# Side-chain substitutions in a minibinder against an archaeal UPF0175 family protein

The target is a UPF0175 family protein from Archaea.

Target sequence: METITIDLPKELIHVFKIRQKDLSKAVRESLAVELYRDGKISLGKAAEIAKMSKWEIFELLAAKKVPLQYYPEDLEQDIETLKKVLK

Starting binder sequence: SILEEVIEKLEEKAKKGKISKYEAILWAELIVYRGGSLEEVERVEKLLSKFYGDEEMKKLFKPLRKVVKLYNQ

This is the structural model for those sequences.
């Protein structure tokens, strides 16, 4: 996976109330949730960005009361999953 | 909508006893997307337990039940 490097204020450690080593995880999770909430990415893409399983991202979204949407990309992924299982 | 069309097809297969375990899990997930109740998820789990065994279905539906509970309160 290609990545970029960005500078972030150290004060974010105190805002998130976390250790510095956990900052990357907290930012990824927050970004994934907000992009999903804004309708910019599917559930599968949100899980990828957050480095979570499908069920972990579902739980995170549910805990934050983020409405779910079923996009065409979700259908494509579900169909592909079913094809692999049925063979 | 696409969601409603997929749900309808899966329900039809379930009524005929021709739904696979993986299709049934998808059906239950789609109920969550639609904003379904814990009762709806429980009914699907109970139906599938007739075909696949109580213990296996309990394990498969545990995360779904948790998600639904979080959305409802």
């Amino acid at each position: 996976m290609e990545t970029i490097t960005i500078d972030l204020p150290k004060e974010l450690i105190h805002v998130f109330k976390i250790r510095q080593k956990d900052l990357s995880k907290a930012v990824r999770e927050s970004l994934a949730v907000e992009l999903y909430r804004d309708g910019k990415i599917s559930l599968g893409k949100a899980a990828e960005i957050a480095k979570m399983s499908k069920w972990e991202i579902f739980e995170l979204l549910a805990a934050k009361k983020v409405p779910l949407q079923y996009y065409p990309e979700d259908l494509e992924q579900d169909i592909e999953t079913l094809k692999k299982v049925l063979k | 909508s696409i969601l409603e069309e997929v749900i309808e097809k899966l329900e039809e297969k379930a009524k005929k006893g021709k739904i696979s375990k993986y299709e049934a899990i998808l059906w239950a997930e789609l109920i969550v997307y639609r904003g379904g109740s814990l009762e709806e998820v429980e009914r699907v789990e109970k139906l599938l337990s007739k075909f696949y065994g109580d213990e296996e279905m309990k394990k498969l539906f545990k995360p779904l039940r948790k998600v639904v509970k979080l959305y409802n309160q």

All structures and binding outcomes here are in silico predictions from a model of the interface, not measurements.

## 1. L64K and Y71M

Set against the starting design, which is the first parent sequence, the L64K/Y71M variant is predicted to be far inferior in binding. Both positions lie in binder helix 4. In the parent, L64 rests on target W55, while Y71 lies against target A62, K65, V66 and L68 and hydrogen-bonds with K65 and the V66 backbone.

The variant cannot be placed reliably on the target. Lysine brings charge to a nonpolar contact, and methionine lacks tyrosine's ring and hydroxyl, so either could be responsible. The parent is kept.

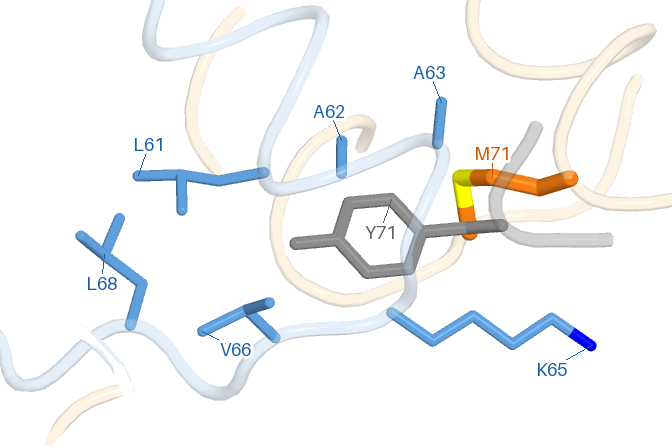
Y71M beside target A62, K65, V66 and L68, with the old side chain in gray, the new one in orange and target residues in blue. Dashes in these pictures mark polar contacts in a single prediction; the discussion ignores those that don't recur across predictions.

## 2. Y71P and Q73D

The Y71P/Q73D variant should bind far less tightly than the parent sequence, according to the model, and is discarded. Binder Q73, in the terminal loop, only grazes target K65 in the parent, whereas Y71 is closely engaged.

No dependable complex emerges. Proline removes the aromatic ring and may distort the end of helix 4, which makes it the likelier cause, although the aspartate cannot be excluded.

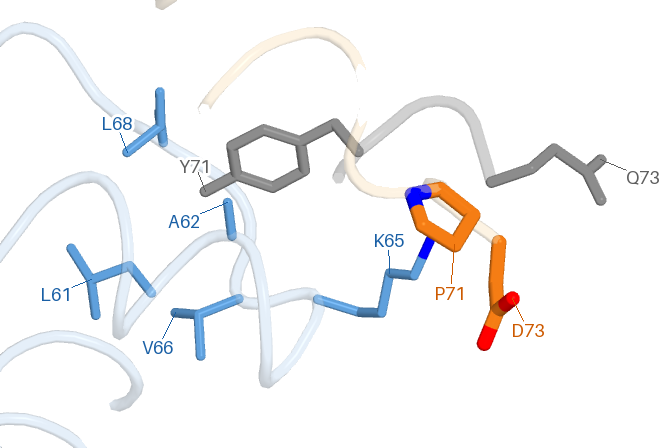
Y71P and Q73D laid onto the parent's pose, near target A62, K65, V66 and L68.

## 3. L70F

The model's output for L70F is severely impaired binding, and the parent stands. Binder L70, in helix 4, touches target A62 and makes a backbone hydrogen bond to target K65. With phenylalanine, the binding mode becomes uncertain. A plausible inference is that the chains approach too closely here to admit a rigid aromatic ring.

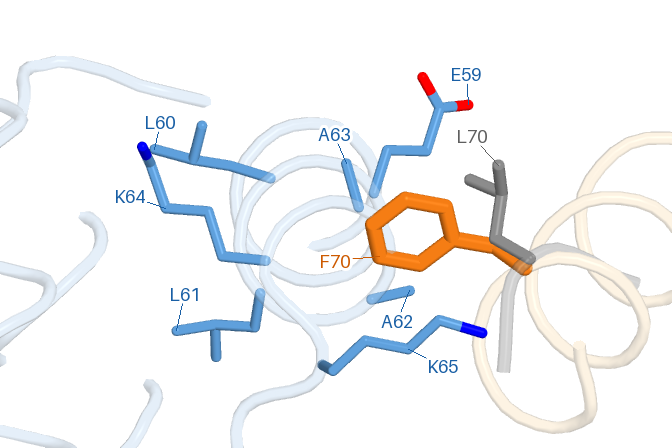
L70F laid onto the parent's pose, alongside target residues E59 through K65.

## 4. E29Q and Y71L

For predicted binding, E29Q with Y71L is very harmful, and neither is retained. Binder E29, in helix 2, contacts target K54 and W55 and forms a salt bridge with K54, although it also lies near the like charge of target D78.

Glutamine would relieve that repulsion at the cost of the salt bridge, while leucine at 71 has no hydroxyl to offer the target backbone. The variant finds no convincing fit, and the two effects cannot be separated.

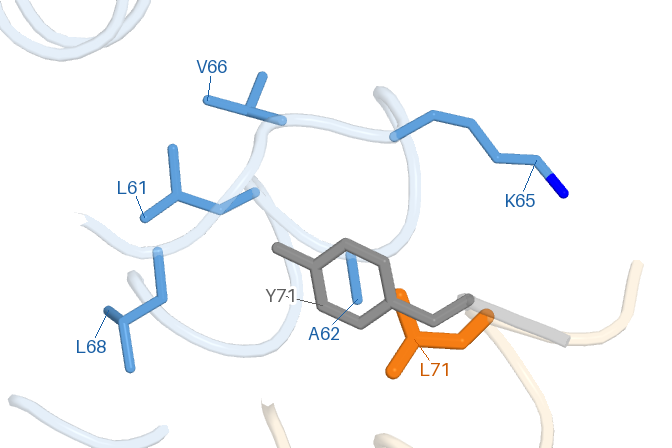
Y71L with target L61, A62, K65, V66 and L68.

## 5. Y22P

In the model, the Y22P variant seems to bind more strongly than the parent sequence. Tyrosine and proline at this helix 2 position both contact target V85, and binder L26 now also reaches target L82. Removing the bulky ring may let the helix settle closer to this hydrophobic stretch of the target. Y22P joins the parent sequence.

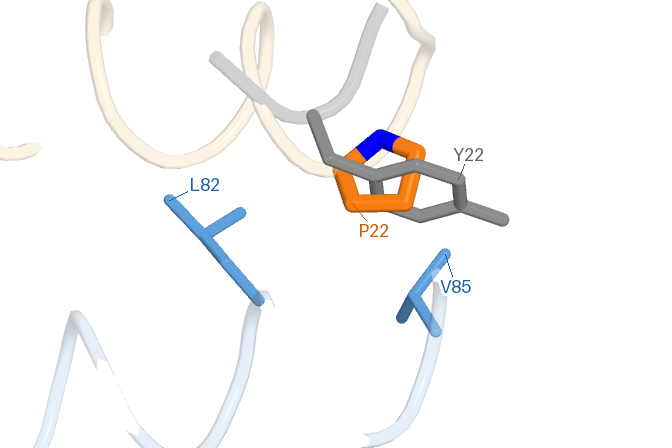
Y22P beside target L82 and V85.

## 6. E29M and Y71L

Compared with the new parent, the E29M/Y71L variant is computed to be a far inferior binder and is dropped. In the parent, E29 touches target K54, W55 and F58 and keeps its salt bridge, while Y71 still bonds to the backbone of target V66.

Both replacements offer nonpolar bulk without the polar groups, and no credible complex results. Because Y71L is present again, the effect of methionine itself remains unknown.

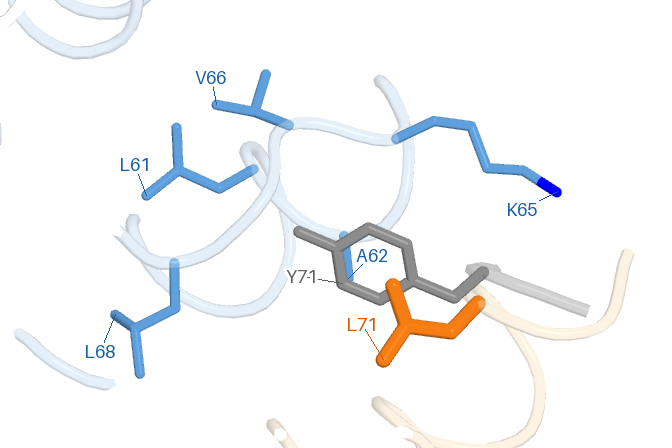
Y71L in this variant, shown with target L61, A62, K65, V66 and L68.

## 7. V67N

The V67N variant is expected to bind much less tightly than the parent sequence, so valine stays. From helix 4, binder V67 nestles against target W55, F58 and E59, whereas the variant has no well-defined placement. Asparagine is similar in size, so polarity is the probable difficulty: an amide buried against aromatic rings gives up hydrogen bonds to water with little in return.

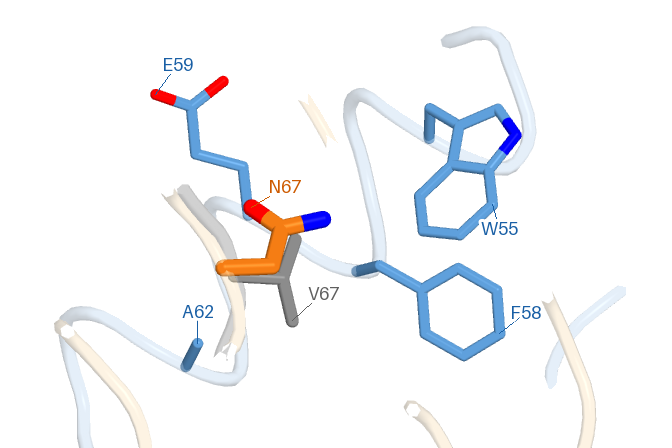
V67N laid onto the parent's pose, among target W55, F58, E59 and A62.

## 8. E29I

For E29I, the model returns greatly impaired binding, and the parent is unchanged. Isoleucine cannot reproduce the salt bridge from binder E29 to target K54, and its branched shape may fit poorly beside target W55 and F58. No trustworthy bound structure is obtained. This lone substitution suggests that glutamate's charge, shape or both outweigh any repulsion from target D78.

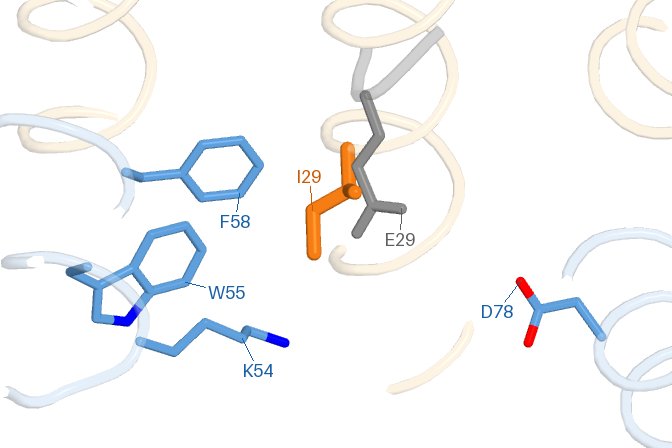
E29I with target K54, W55, F58 and D78.

## 9. Y33S

Y33S is highly detrimental to computed binding and is not kept. Binder Y33 extends from helix 2 across target F58, Q69 and Y70. Serine preserves a hydroxyl but has neither the reach nor the broad face of the ring. Lost aromatic packing probably explains why the variant fails to dock convincingly.

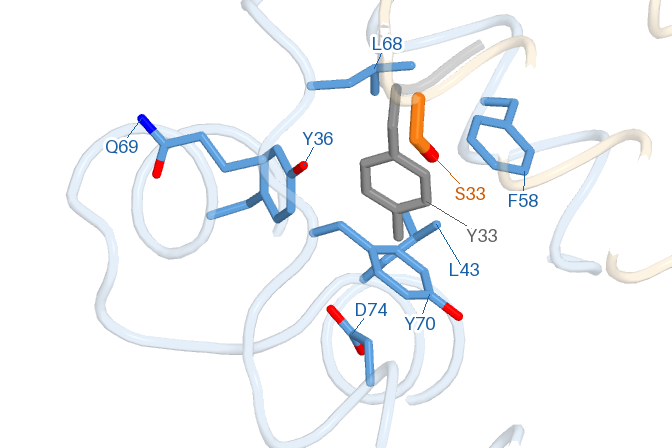
Y33S amid target residues including L43, F58, L68, Q69 and Y70.

## 10. L26I

The L26I variant appears, by prediction, to bind far less strongly than the parent sequence, which keeps its leucine. Binder L26, in helix 2, lies against target D78 and L82, but the variant's position on the target is unresolved.

The two isomers are similarly hydrophobic, which points to shape. Isoleucine branches next to the backbone, where it may crowd its neighbors or suit the helix less well.

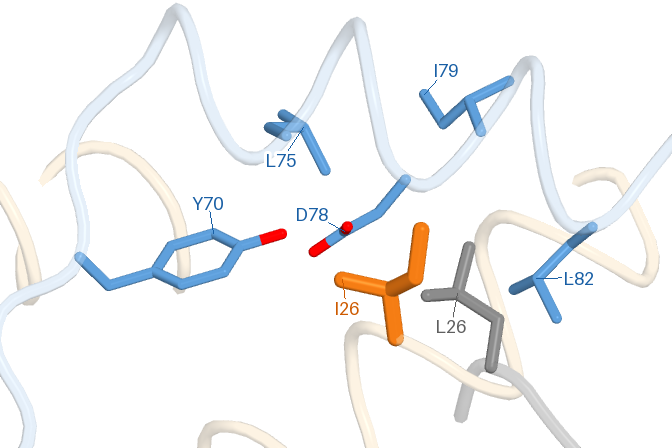
L26I with target Y70, L75, D78, I79 and L82.

## 11. V6E and S20Y

Weighed against the parent sequence, the V6E/S20Y variant shows superior predicted binding. In binder helix 1, V6 scarcely reaches target L75, whereas the longer glutamate lies against it. In a binder loop, S20 has no persistent partner, whereas tyrosine meets target L86. Binder I2, P22 and A28 also gain contacts with target P72, L86 and W55, respectively.

Both longer side chains plausibly cover more hydrophobic surface, but neither can be credited alone. Both are carried forward.

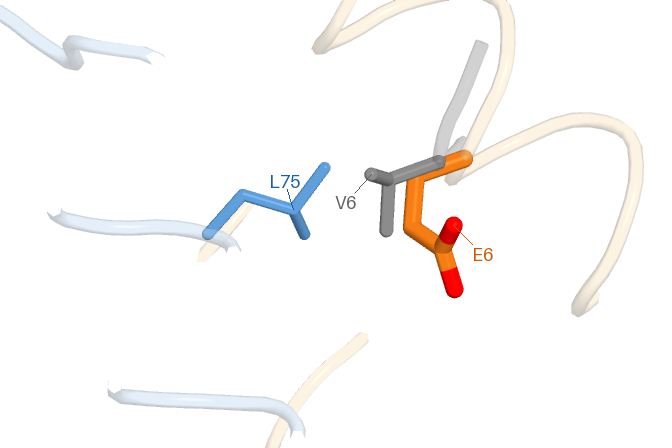
V6E beside target L75.

## 12. E29D and L30Y

The E29D/L30Y variant should, as modelled, bind far less tightly than the updated parent, and is set aside. In helix 2 of the parent, E29 pairs with target K54 and touches target W55, while L30 rests on target Y70.

The variant has no reliable bound arrangement. Aspartate keeps the charge but may be too short for the salt bridge, and tyrosine may overfill the space that leucine occupies. Either could account for the loss.

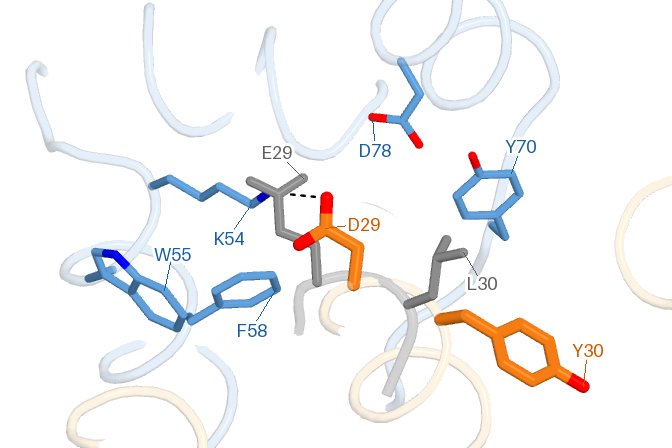
E29D and L30Y with target K54, W55, F58, Y70 and D78.

## 13. P63S

The model's output for P63S is greatly improved binding. Proline at this helix 4 position contacts target W55, and serine preserves that contact while adding a hydrogen bond to target E59. Serine also restores a backbone NH, which may make the helix more regular.

The wider interface shifts too. Binder E6, L30 and Y33 gain contacts with target I79, L75 and L43, respectively, while binder L26, V32 and Y33 lose those with target D78, L68 and Q69. The benefit may reflect both the new bond and this reseating. P63S enters the parent sequence.

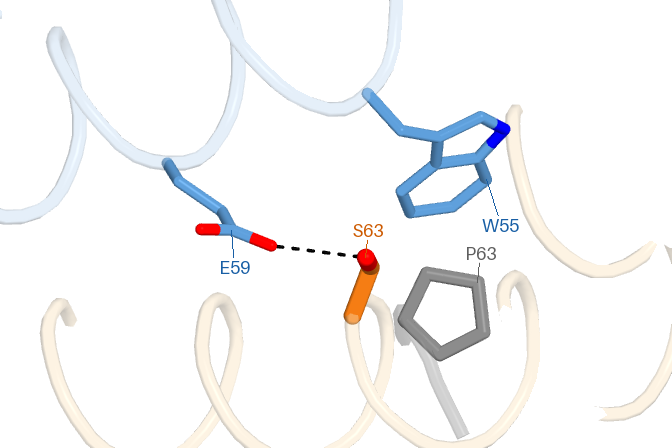
P63S beside target W55 and E59.

## 14. L70G

For predicted binding, L70G is essentially inconsequential, and leucine is retained. Glycine gives up the contacts of binder L70 with target A62 and A63 but preserves the backbone hydrogen bond to target K65. Binder S63 and V67 meanwhile close onto target E59 and A62, respectively. The side chain thus appears dispensable, perhaps because the backbone bond persists and neighbors compensate.

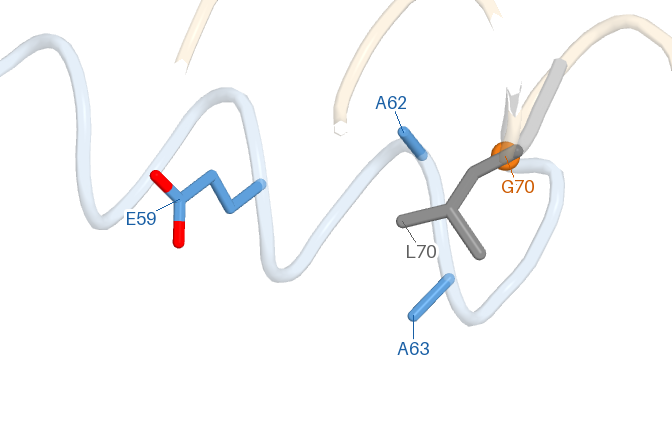
L70G with target E59, A62 and A63.

## 15. P22I and L70S

In the model, the P22I/L70S variant seems to bind about as strongly as the parent sequence, which stays in place. Isoleucine keeps proline's contacts with target V85 and L86 and adds L82. Serine loses target A63 but retains A62 and the backbone bond to K65. Binder L3, S63 and V67 gain packing against target L75, E59 and A62, respectively.

The added contacts bring no evident advantage. Each substitution may be neutral, or their effects may cancel.

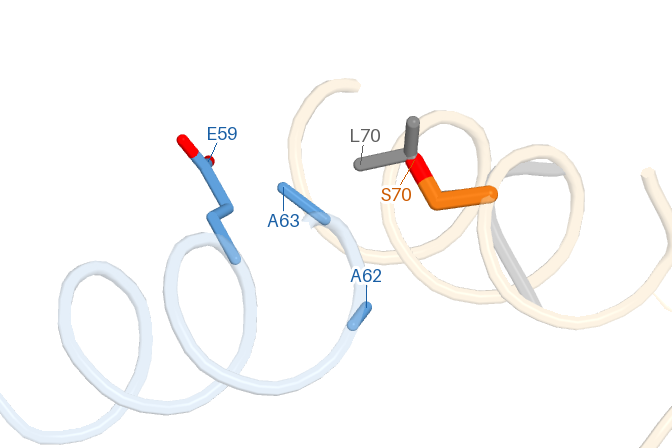
L70S with target E59, A62 and A63.

## 16. E6W

Set beside the parent sequence, the E6W variant is practically indistinguishable in computed binding and is not adopted. Binder E6 touches target L75 and I79, whereas tryptophan touches only I79. Binder S63 gains packing against target E59. That such different residues perform alike suggests that position 6 does not depend on a negative charge.

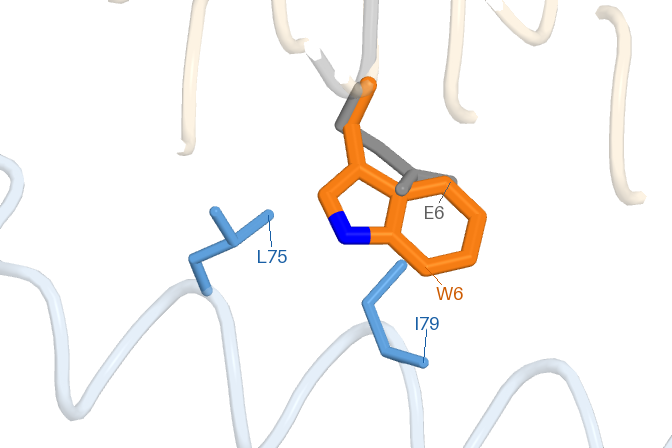
E6W beside target L75 and I79.

## 17. L64F

The L64F variant is expected to bind about as well as the parent sequence, so leucine remains. Both side chains rest on target W55, and no other contact changes. This helix 4 position apparently accepts either an aliphatic or an aromatic surface, with no extra reward for the ring.

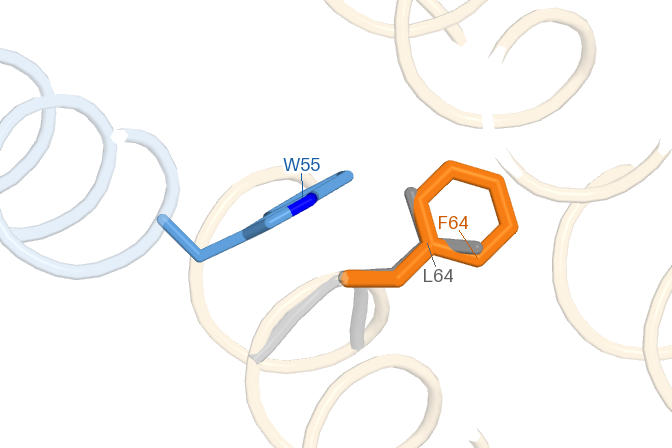
L64F against target W55.

## 18. L70I and Q73R

For L70I with Q73R, the model reports impaired binding, and the pair is rejected. Isoleucine keeps the contact with target A62 but loses A63 and the backbone hydrogen bond to target K65. Binder Q73 makes its own backbone bond to K65 in the parent, and arginine forfeits it while placing a positive charge near that lysine. Binder Y71 also loses its packing against K65, although binder S63 gains packing against target E59.

Disruption around target K65 is the likely cause, but it cannot be assigned to one substitution.

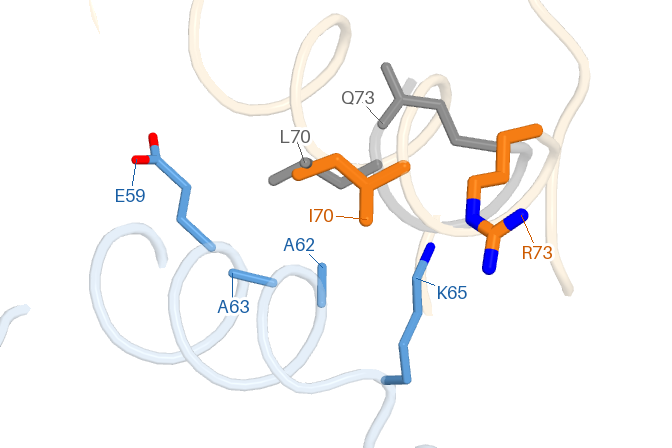
L70I and Q73R with target E59, A62, A63 and K65.

## What the predictions favor

The best design of the series carries V6E, S20Y, Y22P and P63S. Its interface is modelled with confidence, and its predicted binding is far better than that of the start.

Final binder sequence: SILEEEIEKLEEKAKKGKIYKPEAILWAELIVYRGGSLEEVERVEKLLSKFYGDEEMKKLFKSLRKVVKLYNQ

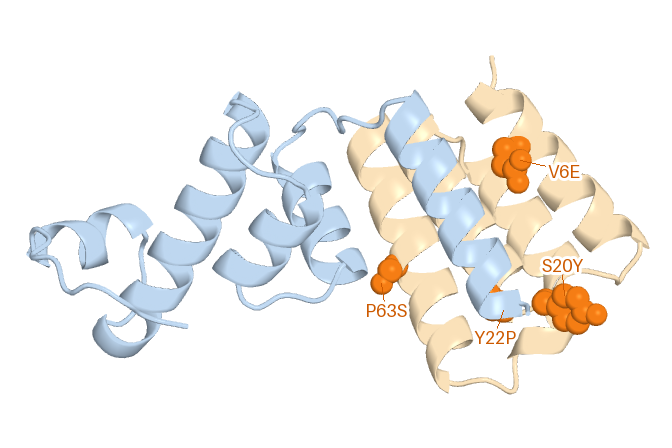
The final complex, with the target in pale blue, the binder in pale orange and side chains that differ from the start as orange spheres.

The predictions favor a binder that surrounds target W55 and F58 with nonpolar surface from helices 2 and 4: an aromatic ring at 33, valine at 67, and leucine or phenylalanine at 64. Polar partners border this patch, with binder E29 pairing with target K54, and binder S63 and K66 engaging target E59. Serine in place of proline at 63 gives the largest predicted gain.

Along the target helix from L75 to L86, the favored binder has proline rather than tyrosine at 22, with isoleucine tolerated alongside L70S. It also has the longer side chains at 6 and 20, which are supported only as a pair. At the target loop from K65 to L68, the predictions favor intact backbone hydrogen bonds and tyrosine at binder position 71, although Y71 is never replaced alone. Binder position 70 can be leucine or something small.

The substitutions to avoid are phenylalanine at binder position 70, asparagine at 67, serine at 33, and isoleucine at 26 or 29. On the weaker evidence of paired substitutions, the predictions also disfavor shortening E29 while enlarging L30, and combining isoleucine at 70 with a positive charge beside target K65.